The target was the tail completion and sheath stabilizer protein.

Target sequence: MNQYSELLRYIKSLAQADILVNTVTKGDFDTLDLDKMNIFPLVHIAITGASFTNGSTVNFSVQVGCFDIRDINKEIRDNKFWEQDNEVDNHNTTLAVLNRMWLKMFVDFEENNITASESPSLDIYTFVRSNTLDGWILSFDVEVPNTTINLCTG

Starting minibinder sequence: QFNILYDFNYNKDLFFKLKARVKDPKFQKLFAEAEKVFEEKGKKIKELLKKAEKNGSRKGLLEAARALLEPDDAIQELLKIFREIERN

Co-folded model of the target and the binder:
Amino acid sequence: MNQYSELLRYIKSLAQADILVNTVTKGDFDTLDLDKMNIFPLVHIAITGASFTNGSTVNFSVQVGCFDIRDINKEIRDNKFWEQDNEVDNHNTTLAVLNRMWLKMFVDFEENNITASESPSLDIYTFVRSNTLDGWILSFDVEVPNTTINLCTG
Amino acid sequence: QFNILYDFNYNKDLFFKLKARVKDPKFQKLFAEAEKVFEEKGKKIKELLKKAEKNGSRKGLLEAARALLEPDDAIQELLKIFREIERN
Repeated sequence: MNQYSELLRYIKSLAQADILVNTVTKGDFDTLDLDKMNIFPLVHIAITGASFTNGSTVNFSVQVGCFDIRDINKEIRDNKFWEQDNEVDNHNTTLAVLNRMWLKMFVDFEENNITASESPSLDIYTFVRSNTLDGWILSFDVEVPNTTINLCTG
Repeated sequence: QFNILYDFNYNKDLFFKLKARVKDPKFQKLFAEAEKVFEEKGKKIKELLKKAEKNGSRKGLLEAARALLEPDDAIQELLKIFREIERN
């Protein structure tokens, strides 16, 4: 339990520190209501699973999504493939956010002897709702040490 | 290691886009400072990555990532300008 909340708080802090990120949310991706979100770019953090590896570590499966809003009112330029809207810019921006977050995690995990995926996956997304959102989802596993657990009075 | 070069190239591409779009002379000093930072940081990162590849060293990759992630005021100011332009 403490390892879960500590991991979640750590990832949240990385997203909040990123100058491009305006909103950070958490929870199952199925519960994310992008129609209610009004400040982008947004980072969504989901810890999707856990497994016990031994008595000293817990493995968590993590997804971090980053999304930005497509500007349907942007002026159209002569270059119809690149400048009809900001789709490519949104995917570049959201990928850069996730890449920077992963690099920070890589540094922190290596310095603390935390084992994580060698090659985390990235999947591209576009969500079409009342607004169109472009982004990526970063997925990885991480083994965290079994650290201090708050004792319940019992 | 490709992730390190990707982030560096993204920030560099953003810099050139801003320089082309923002013509207000009050930003000339910032753009000059940022260009110098990209040249110096780029050389350092490429040297560290080359050293890490030659030695097969995970420590070298860590040093390159740290160099990339080191804060720089000029780059942070560029990101703030980009954020403000994208919201308008």

All structures and outcomes described here were computed, and none was measured in an experiment.

## Round 1: L61Q

The mutation L61Q replaced a leucine in the binder's third helix that only grazed the target's F106. With this modification, predicted affinity rose, and the variant became the best design so far. Q61 rested against F106, and the binder's Y6 gained a hydrogen bond to the target's N92. Glutamine may have suited this position because it can lay its methylene groups against a ring while leaving its amide in water.

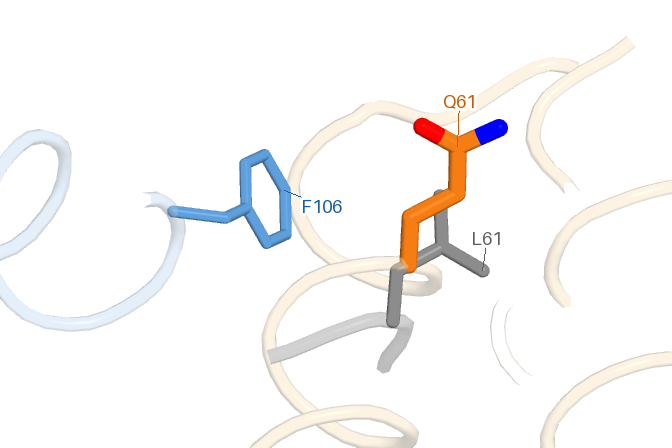
L61Q beside the target's F106, with the old side chain in gray, the new one in orange and target residues in blue. Here and below, any dashes link polar atoms that lie close in one sampled model; some don't hold up in repeat predictions, and the text doesn't count them.

## Round 2: N3H/R58S

In the binder's first helix, N3 made a backbone hydrogen bond with the target's N99. In the third, R58 lay against the target's F106 and formed a salt bridge with E110. N3H/R58S hurt predicted binding badly and was discarded. The variant could not be placed reliably on the target. Serine has neither the reach nor the charge to pair with E110, although the histidine may also have contributed.

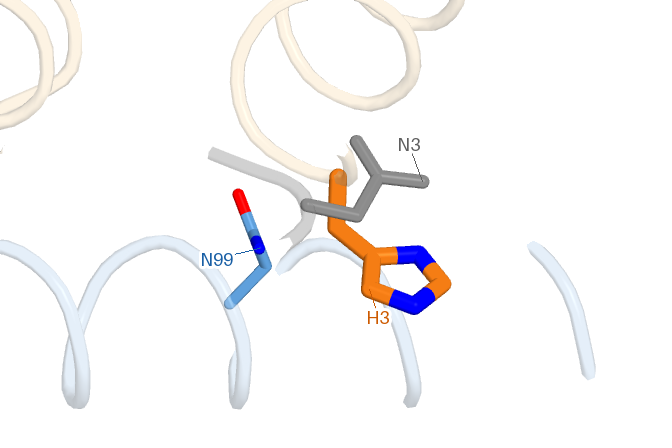
N3H, overlaid on the earlier pose, with the target's N99.

## Round 3: D7F/L62N

The binder's D7 had a backbone hydrogen bond with the target's N99 and a salt bridge with R100, while L62 covered the target's F106, V107 and E110. Bearing D7F/L62N, the binder was predicted to bind far less strongly and was rejected. Its orientation became uncertain. The pair removed a charge from beside R100 and brought an amide to a largely nonpolar patch, and either mismatch could have been costly.

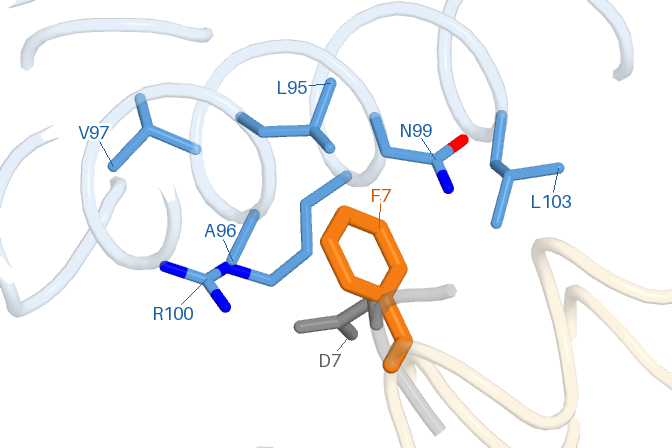
D7F among the target's A96, N99, R100 and L103.

## Round 4: Q1K/D7R/L62A/R66P

Besides D7 and L62, this round altered the binder's Q1, which brushed the target's E118 and S119, and R66, which touched V107 and paired with E111. The modelled interface after Q1K/D7R/L62A/R66P was much less stable, and the mutations were dropped. No dependable binding arrangement emerged. Plausible causes included repulsion between R7 and the target's R100, lost nonpolar surface at position 62, and a proline disrupting the third helix.

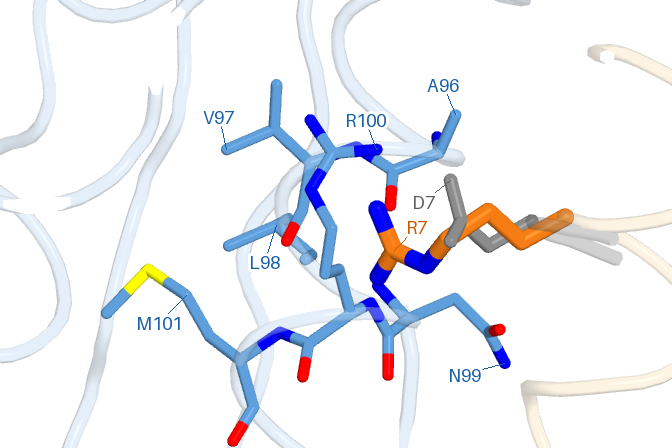
D7R, overlaid on the earlier pose, near the target's A96, N99 and R100.

## Round 5: Q1H/Y10L/K17Q/R66Y

The binder's Y10 lay along the target's N92, T93 and A96, hydrogen bonding to T93. Q1 and K17 made only glancing contacts, the latter with the target's N79, and R66 paired with E111. Introducing Q1H/Y10L/K17Q/R66Y sharply lowered predicted binding, so the set was abandoned. The position of the binder was left unresolved. Losing the ring at position 10 or the charge at 66 seemed likelier explanations than the peripheral changes.

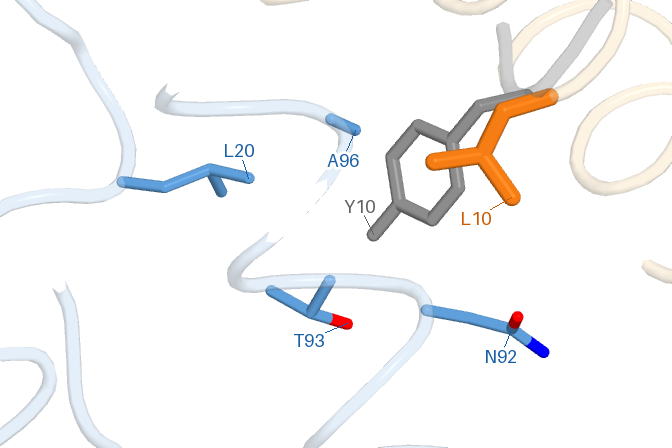
Y10L, overlaid on the earlier pose, with the target's N92, T93 and A96.

## Round 6: R58W/L68A/L69D/K80R

The binder's L68 and L69 both met the target's L103, with L69 also reaching K104 and V107. R58 paired with the target's E110, and K80, in the fourth helix, touched I19. Through R58W/L68A/L69D/K80R, predicted affinity fell steeply, and the variant was set aside. It had no well-defined placement. Shortening one leucine and replacing the other with a charged residue probably spoiled the hydrophobic contact with L103, while tryptophan could not preserve the salt bridge.

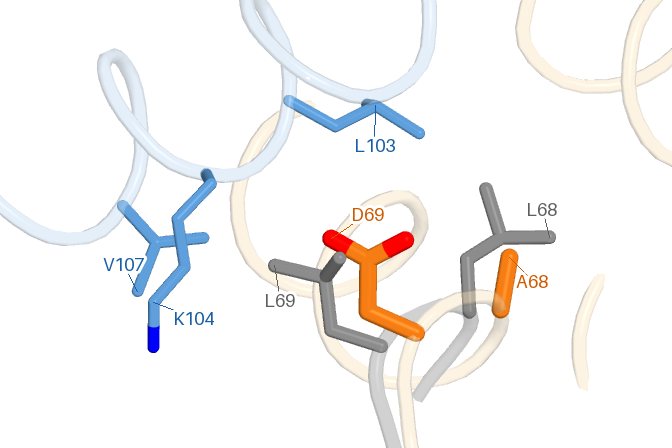
L69D and L68A, overlaid on the earlier pose, facing the target's L103, K104 and V107.

## Round 7: D7W/R66N/L69K/F82N

Here the binder's D7 and R66 were the partners of the target's R100 and E111, while L69 rested on L103 and F82 on L20. D7W/R66N/L69K/F82N was very harmful to predicted binding and was not kept. The complex could not be modelled with confidence. Charge pairing and hydrophobic contact were disturbed together, so no single mutation could be blamed.

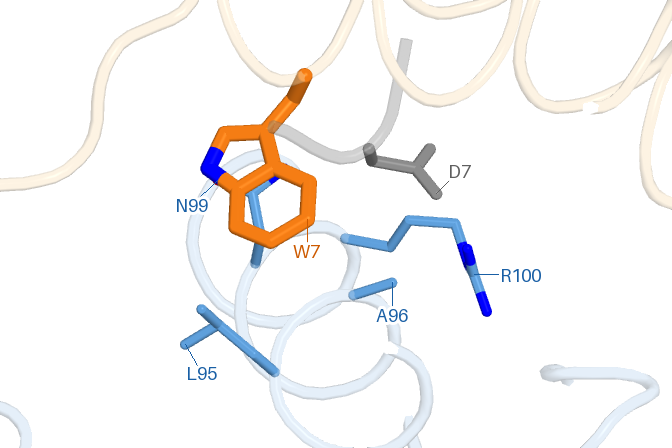
D7W beside the target's L95, A96, N99 and R100.

## Round 8: R58F/L69E

This pair again altered the binder's R58, next to the target's F106 and E110, and L69, next to L103, K104 and V107. Carrying R58F/L69E, the binder was expected to bind much more weakly and was discarded. Its docking was again uncertain. A ring near F106 and an acid near K104 might appear complementary, but any such benefit was apparently outweighed by the loss of the arginine's charge, the leucine's nonpolar surface, or both.

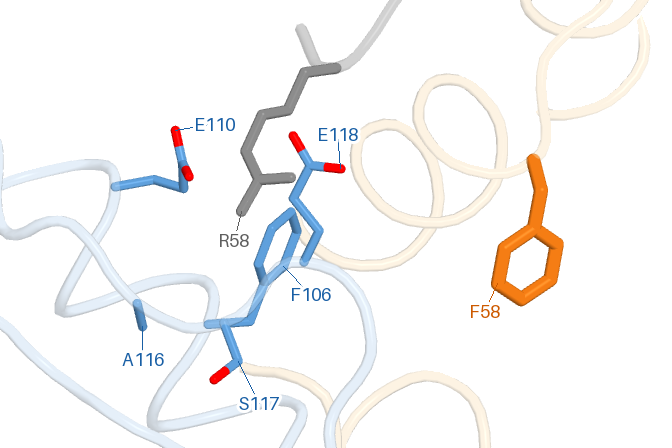
R58F, overlaid on the earlier pose, near the target's F106, E110 and E118.

## Round 9: N3S/D7Q/L78I/R83K

The binder's N3 and D7 both engaged the target's N99, and D7 also paired with R100. In the fourth helix, L78 had no persistent target contact, and R83 skimmed the target's I19 and N22. The modelled interface after N3S/D7Q/L78I/R83K was more stable, making this the best design so far.

S3 kept the backbone hydrogen bond and added further bonding to N99. Q7 hydrogen bonded to N99 and lay against R100 and L103, K83 settled against I19, and I78 stayed out of contact. The binder's Y6 lost its bond to N92 and its contact with A96, and Y10 lost its bond to T93. The R100 salt bridge was therefore dispensable in this combination, perhaps because the new contacts around N99 compensated.

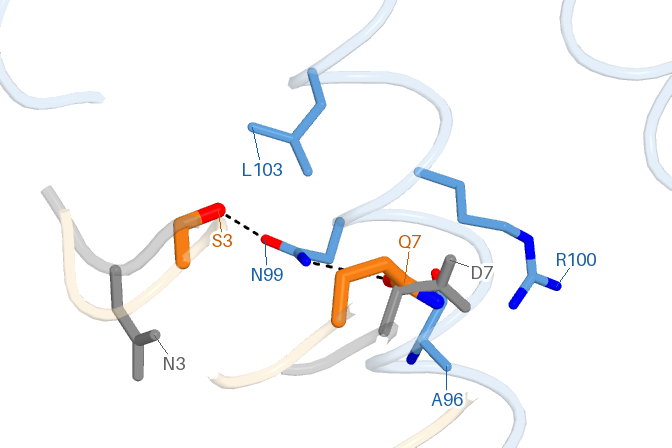
D7Q and N3S with the target's A96, N99, R100 and L103.

## Round 10: F2P/F8H/L62V/K80R

The binder's F2, F8 and K80 had no lasting contact with the target at this stage, whereas L62 touched the target's V107 and E110. Introducing F2P/F8H/L62V/K80R raised predicted binding, and all four mutations were carried forward.

V62 also reached F106, and R80 leaned against I19, while P2 and H8 made no steady contact. Elsewhere, the binder's Y10 gained contact with the target's N92, K83 hydrogen bonded to N22, and R87 paired with D68. Valine may have supplied nonpolar bulk that the earlier alanine and asparagine lacked, though its share of the gain was not isolated. The presence of K80R suggested that it had not driven the loss in round 6.

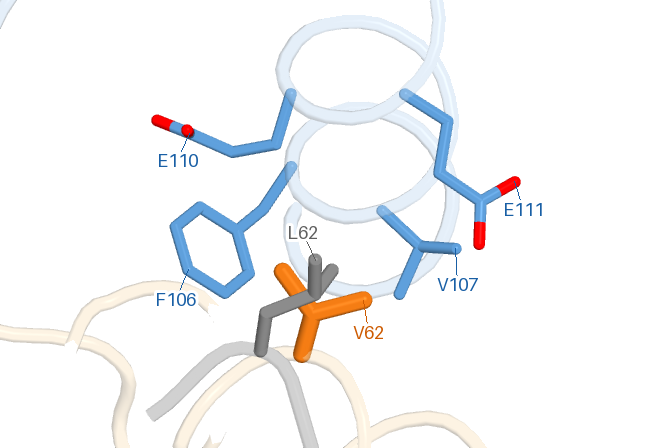
L62V against the target's F106, V107 and E110.

## Round 11: Q7N

Q7N shortened, by a single methylene group, the binder side chain that bonded to the target's N99 and lay against R100 and L103. With this modification, predicted affinity fell, so glutamine was retained. N7 hydrogen bonded to N99, R100 and the backbone of A96, but no longer reached L103. The binder's I4 gained contact with L103, and Y6 with N92 and A96. These gains did not explain the decline, although glutamine's longer reach may have mattered more than additional hydrogen bonds.

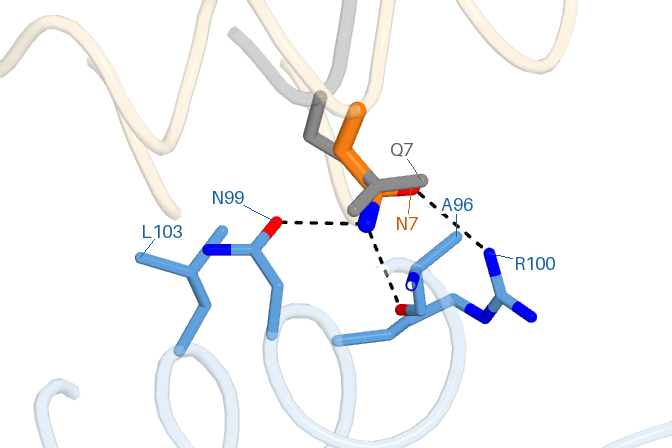
Q7N among the target's A96, N99, R100 and L103.

## Round 12: Y6V/Q7H/Q76P/E86K

The binder's Y6 rested on the target's L95, and Q7 spanned N99, R100 and L103. In the fourth helix, Q76 and E86 lightly touched the target's I19 and N79, respectively. Y6V/Q7H/Q76P/E86K hurt predicted binding and was not adopted.

V6 left L95 and only brushed N99. H7 bonded to R100 but missed L103, and S3 lost its added bond to N99. These losses in the first helix possibly outweighed the gains elsewhere: P76 met I19, K86 formed a salt bridge with the target's D68, and the binder's L14, K17 and R21 engaged the target loop containing D78 and F81.

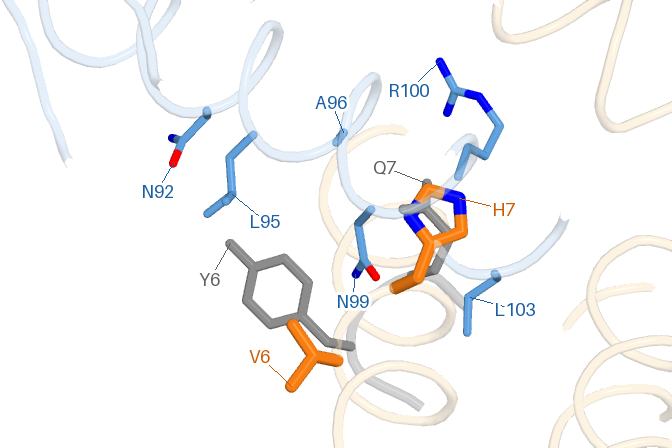
Q7H and Y6V near the target's L95, A96, N99, R100 and L103.

## Round 13: Q1S/E86R

The binder's Q1 now had no regular partner on the target, and E86 only grazed the target's N79. Bearing Q1S/E86R, the binder was predicted to bind more strongly and became the best design so far.

R86 formed a salt bridge with the target's D68, replacing that of the binder's R87, and also hydrogen bonded to N90 and lay against T93. The binder's K17 and R21 gained contact with F81, and I4 with L103. Since S1 made no steady contact, the arginine was the likelier contributor, though it was not tested alone. Like lysine in round 12, it complemented D68, and its guanidinium group offered broader hydrogen bonding.

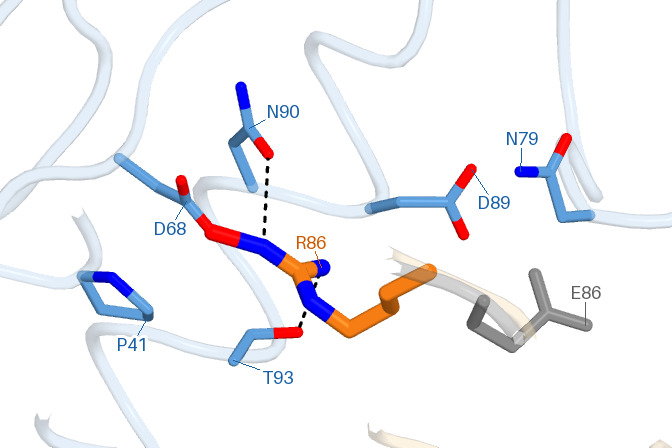
E86R with the target's D68, N79, N90 and T93.

## Round 14: Q76D

Q76D altered a residue of the binder's fourth helix that made only marginal contact with the target's I19. The modelled interface was about as stable as before, and the mutation was not taken up. D76 sat against I19, but an acidic side chain presumably had little to gain from a nonpolar neighbour.

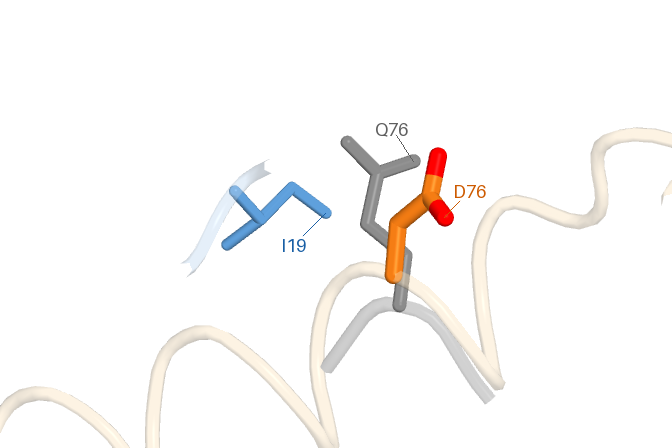
Q76D beside the target's I19.

## Round 15: Y10F/R58Y/R66I/R86N

The binder's Y10 lay against the target's N92 and A96, while R58, R66 and R86 paired with the target's E110, E111 and D68, respectively. Introducing Y10F/R58Y/R66I/R86N greatly lowered predicted binding, and the variant was rejected.

The binder shifted on the target. F10 kept the tyrosine's contacts and added T93, Y58 touched F106 and E110, and I66 stayed on V107. However, N86 had no stable partner, the mutated arginines' salt bridges were gone, and K17 and R21 left the target's F81. This suggested that nonpolar contact could not substitute for the charge pairing.

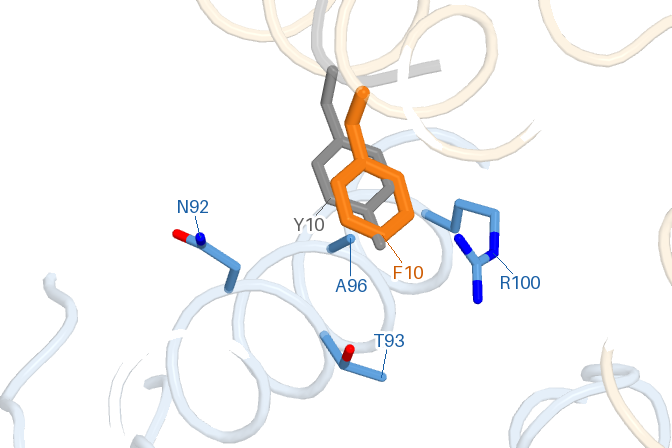
Y10F alongside the target's N92, T93 and A96.

## Round 16: I4Y/V62W

The binder's I4 touched the target's L103, and V62 sat against F106, V107 and E110. Through I4Y/V62W, predicted affinity dropped severely, and neither mutation was kept. No trustworthy placement was obtained. Both mutations put large rings where compact aliphatic side chains had fitted, so crowding at either site was a reasonable explanation.

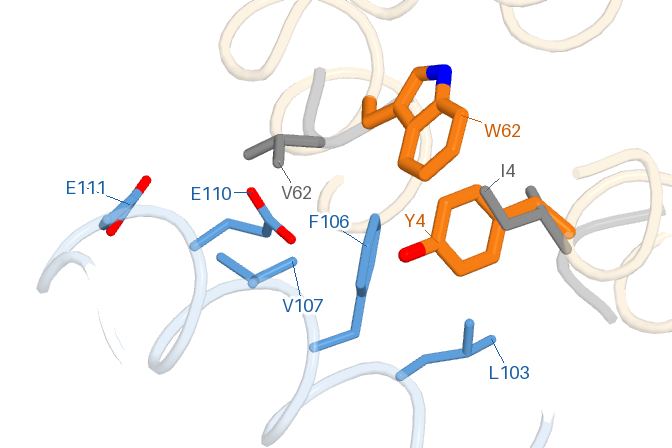
V62W and I4Y, overlaid on the earlier pose, with the target's L103, F106, V107 and E110.

## Round 17: Y6F/K54E

The binder's Y6 rested on the target's L95, whereas K54, in the second helix, had no consistent target contact. Y6F/K54E left predicted binding essentially unchanged, and the best design so far was retained. F6 touched L95 and N99, and E54 stayed clear of the target. Considered alongside the valine of round 12, this suggested that the ring at position 6 mattered more than its hydroxyl.

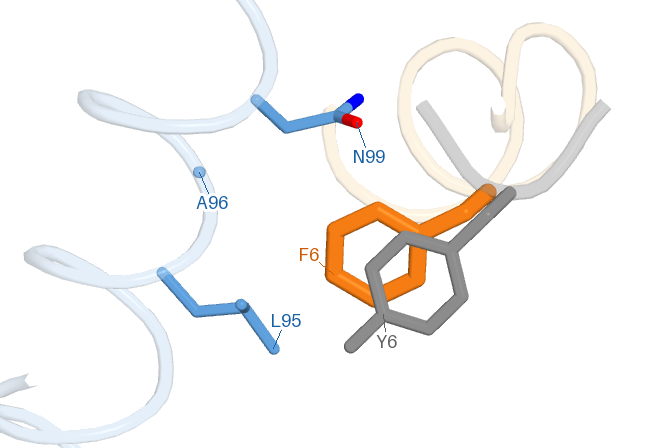
Y6F near the target's L95, A96 and N99.

## Round 18: I4R/Y6I/R66D/L69K

The binder's I4 and L69 both contacted the target's L103, with L69 also meeting K104. Y6 covered the target's L95, and R66 paired with E111. Carrying I4R/Y6I/R66D/L69K, the binder was predicted to bind far more weakly and was discarded. Its place on the target was poorly determined. Repulsion of D66 by E111 and of K69 by K104 may have compounded the loss of hydrophobic partners for L103.

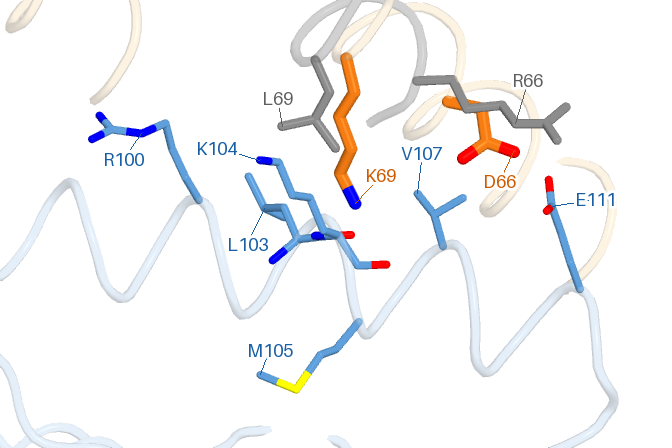
L69K and R66D, overlaid on the earlier pose, facing the target's L103, K104, V107 and E111.

## The final design and the target's preferences

The best design overall came from round 13 and combined the mutations of rounds 1, 9, 10 and 13. It was predicted to bind far better than the starting design, with a confidently modelled interface.

Final sequence: SPSILYQHNYNKDLFFKLKARVKDPKFQKLFAEAEKVFEEKGKKIKELLKKAEKNGSRKGQVEAARALLEPDDAIQEILRIFKEIRRN

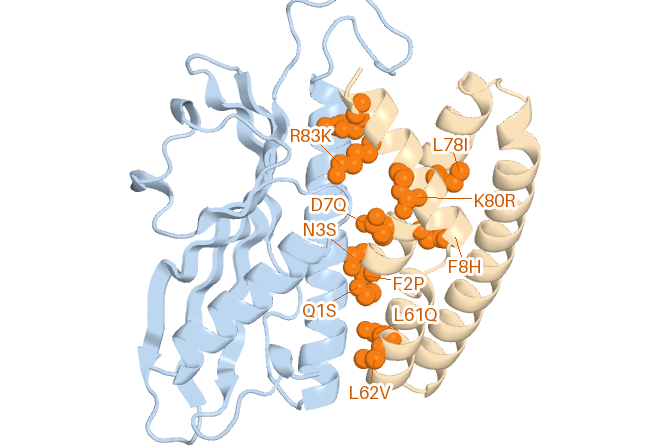
The final complex, with the target in pale blue, the binder in pale orange and side chains that differ from the start as orange spheres.

The predictions favored a binder that covered the target's exposed hydrophobic residues with side chains of matching size. Aliphatic residues at binder positions 4, 62 and 69 served the target's L103, F106 and V107, and glutamine was preferred to leucine at 61. Aromatic rings at 6 and 10 lay along the target's L95, N92 and A96. Near the target's N99, the favored pair was serine at 3 and glutamine at 7, which both hydrogen bonded and reached L103.

Arginines at binder positions 58, 66 and 86 complemented the target's E110, E111 and D68. The binder's L79, R80, F82 and K83 covered the target loop from I19 to N22, while K17, R21 and F82 met the target's F81.

The predictions disfavored shortening Q7 to asparagine. They also disfavored variants that removed the arginine at 58 or 66, placed a charge at 69, or made position 62 polar, very small or bulky, although these changes were only ever tested in combination with other mutations.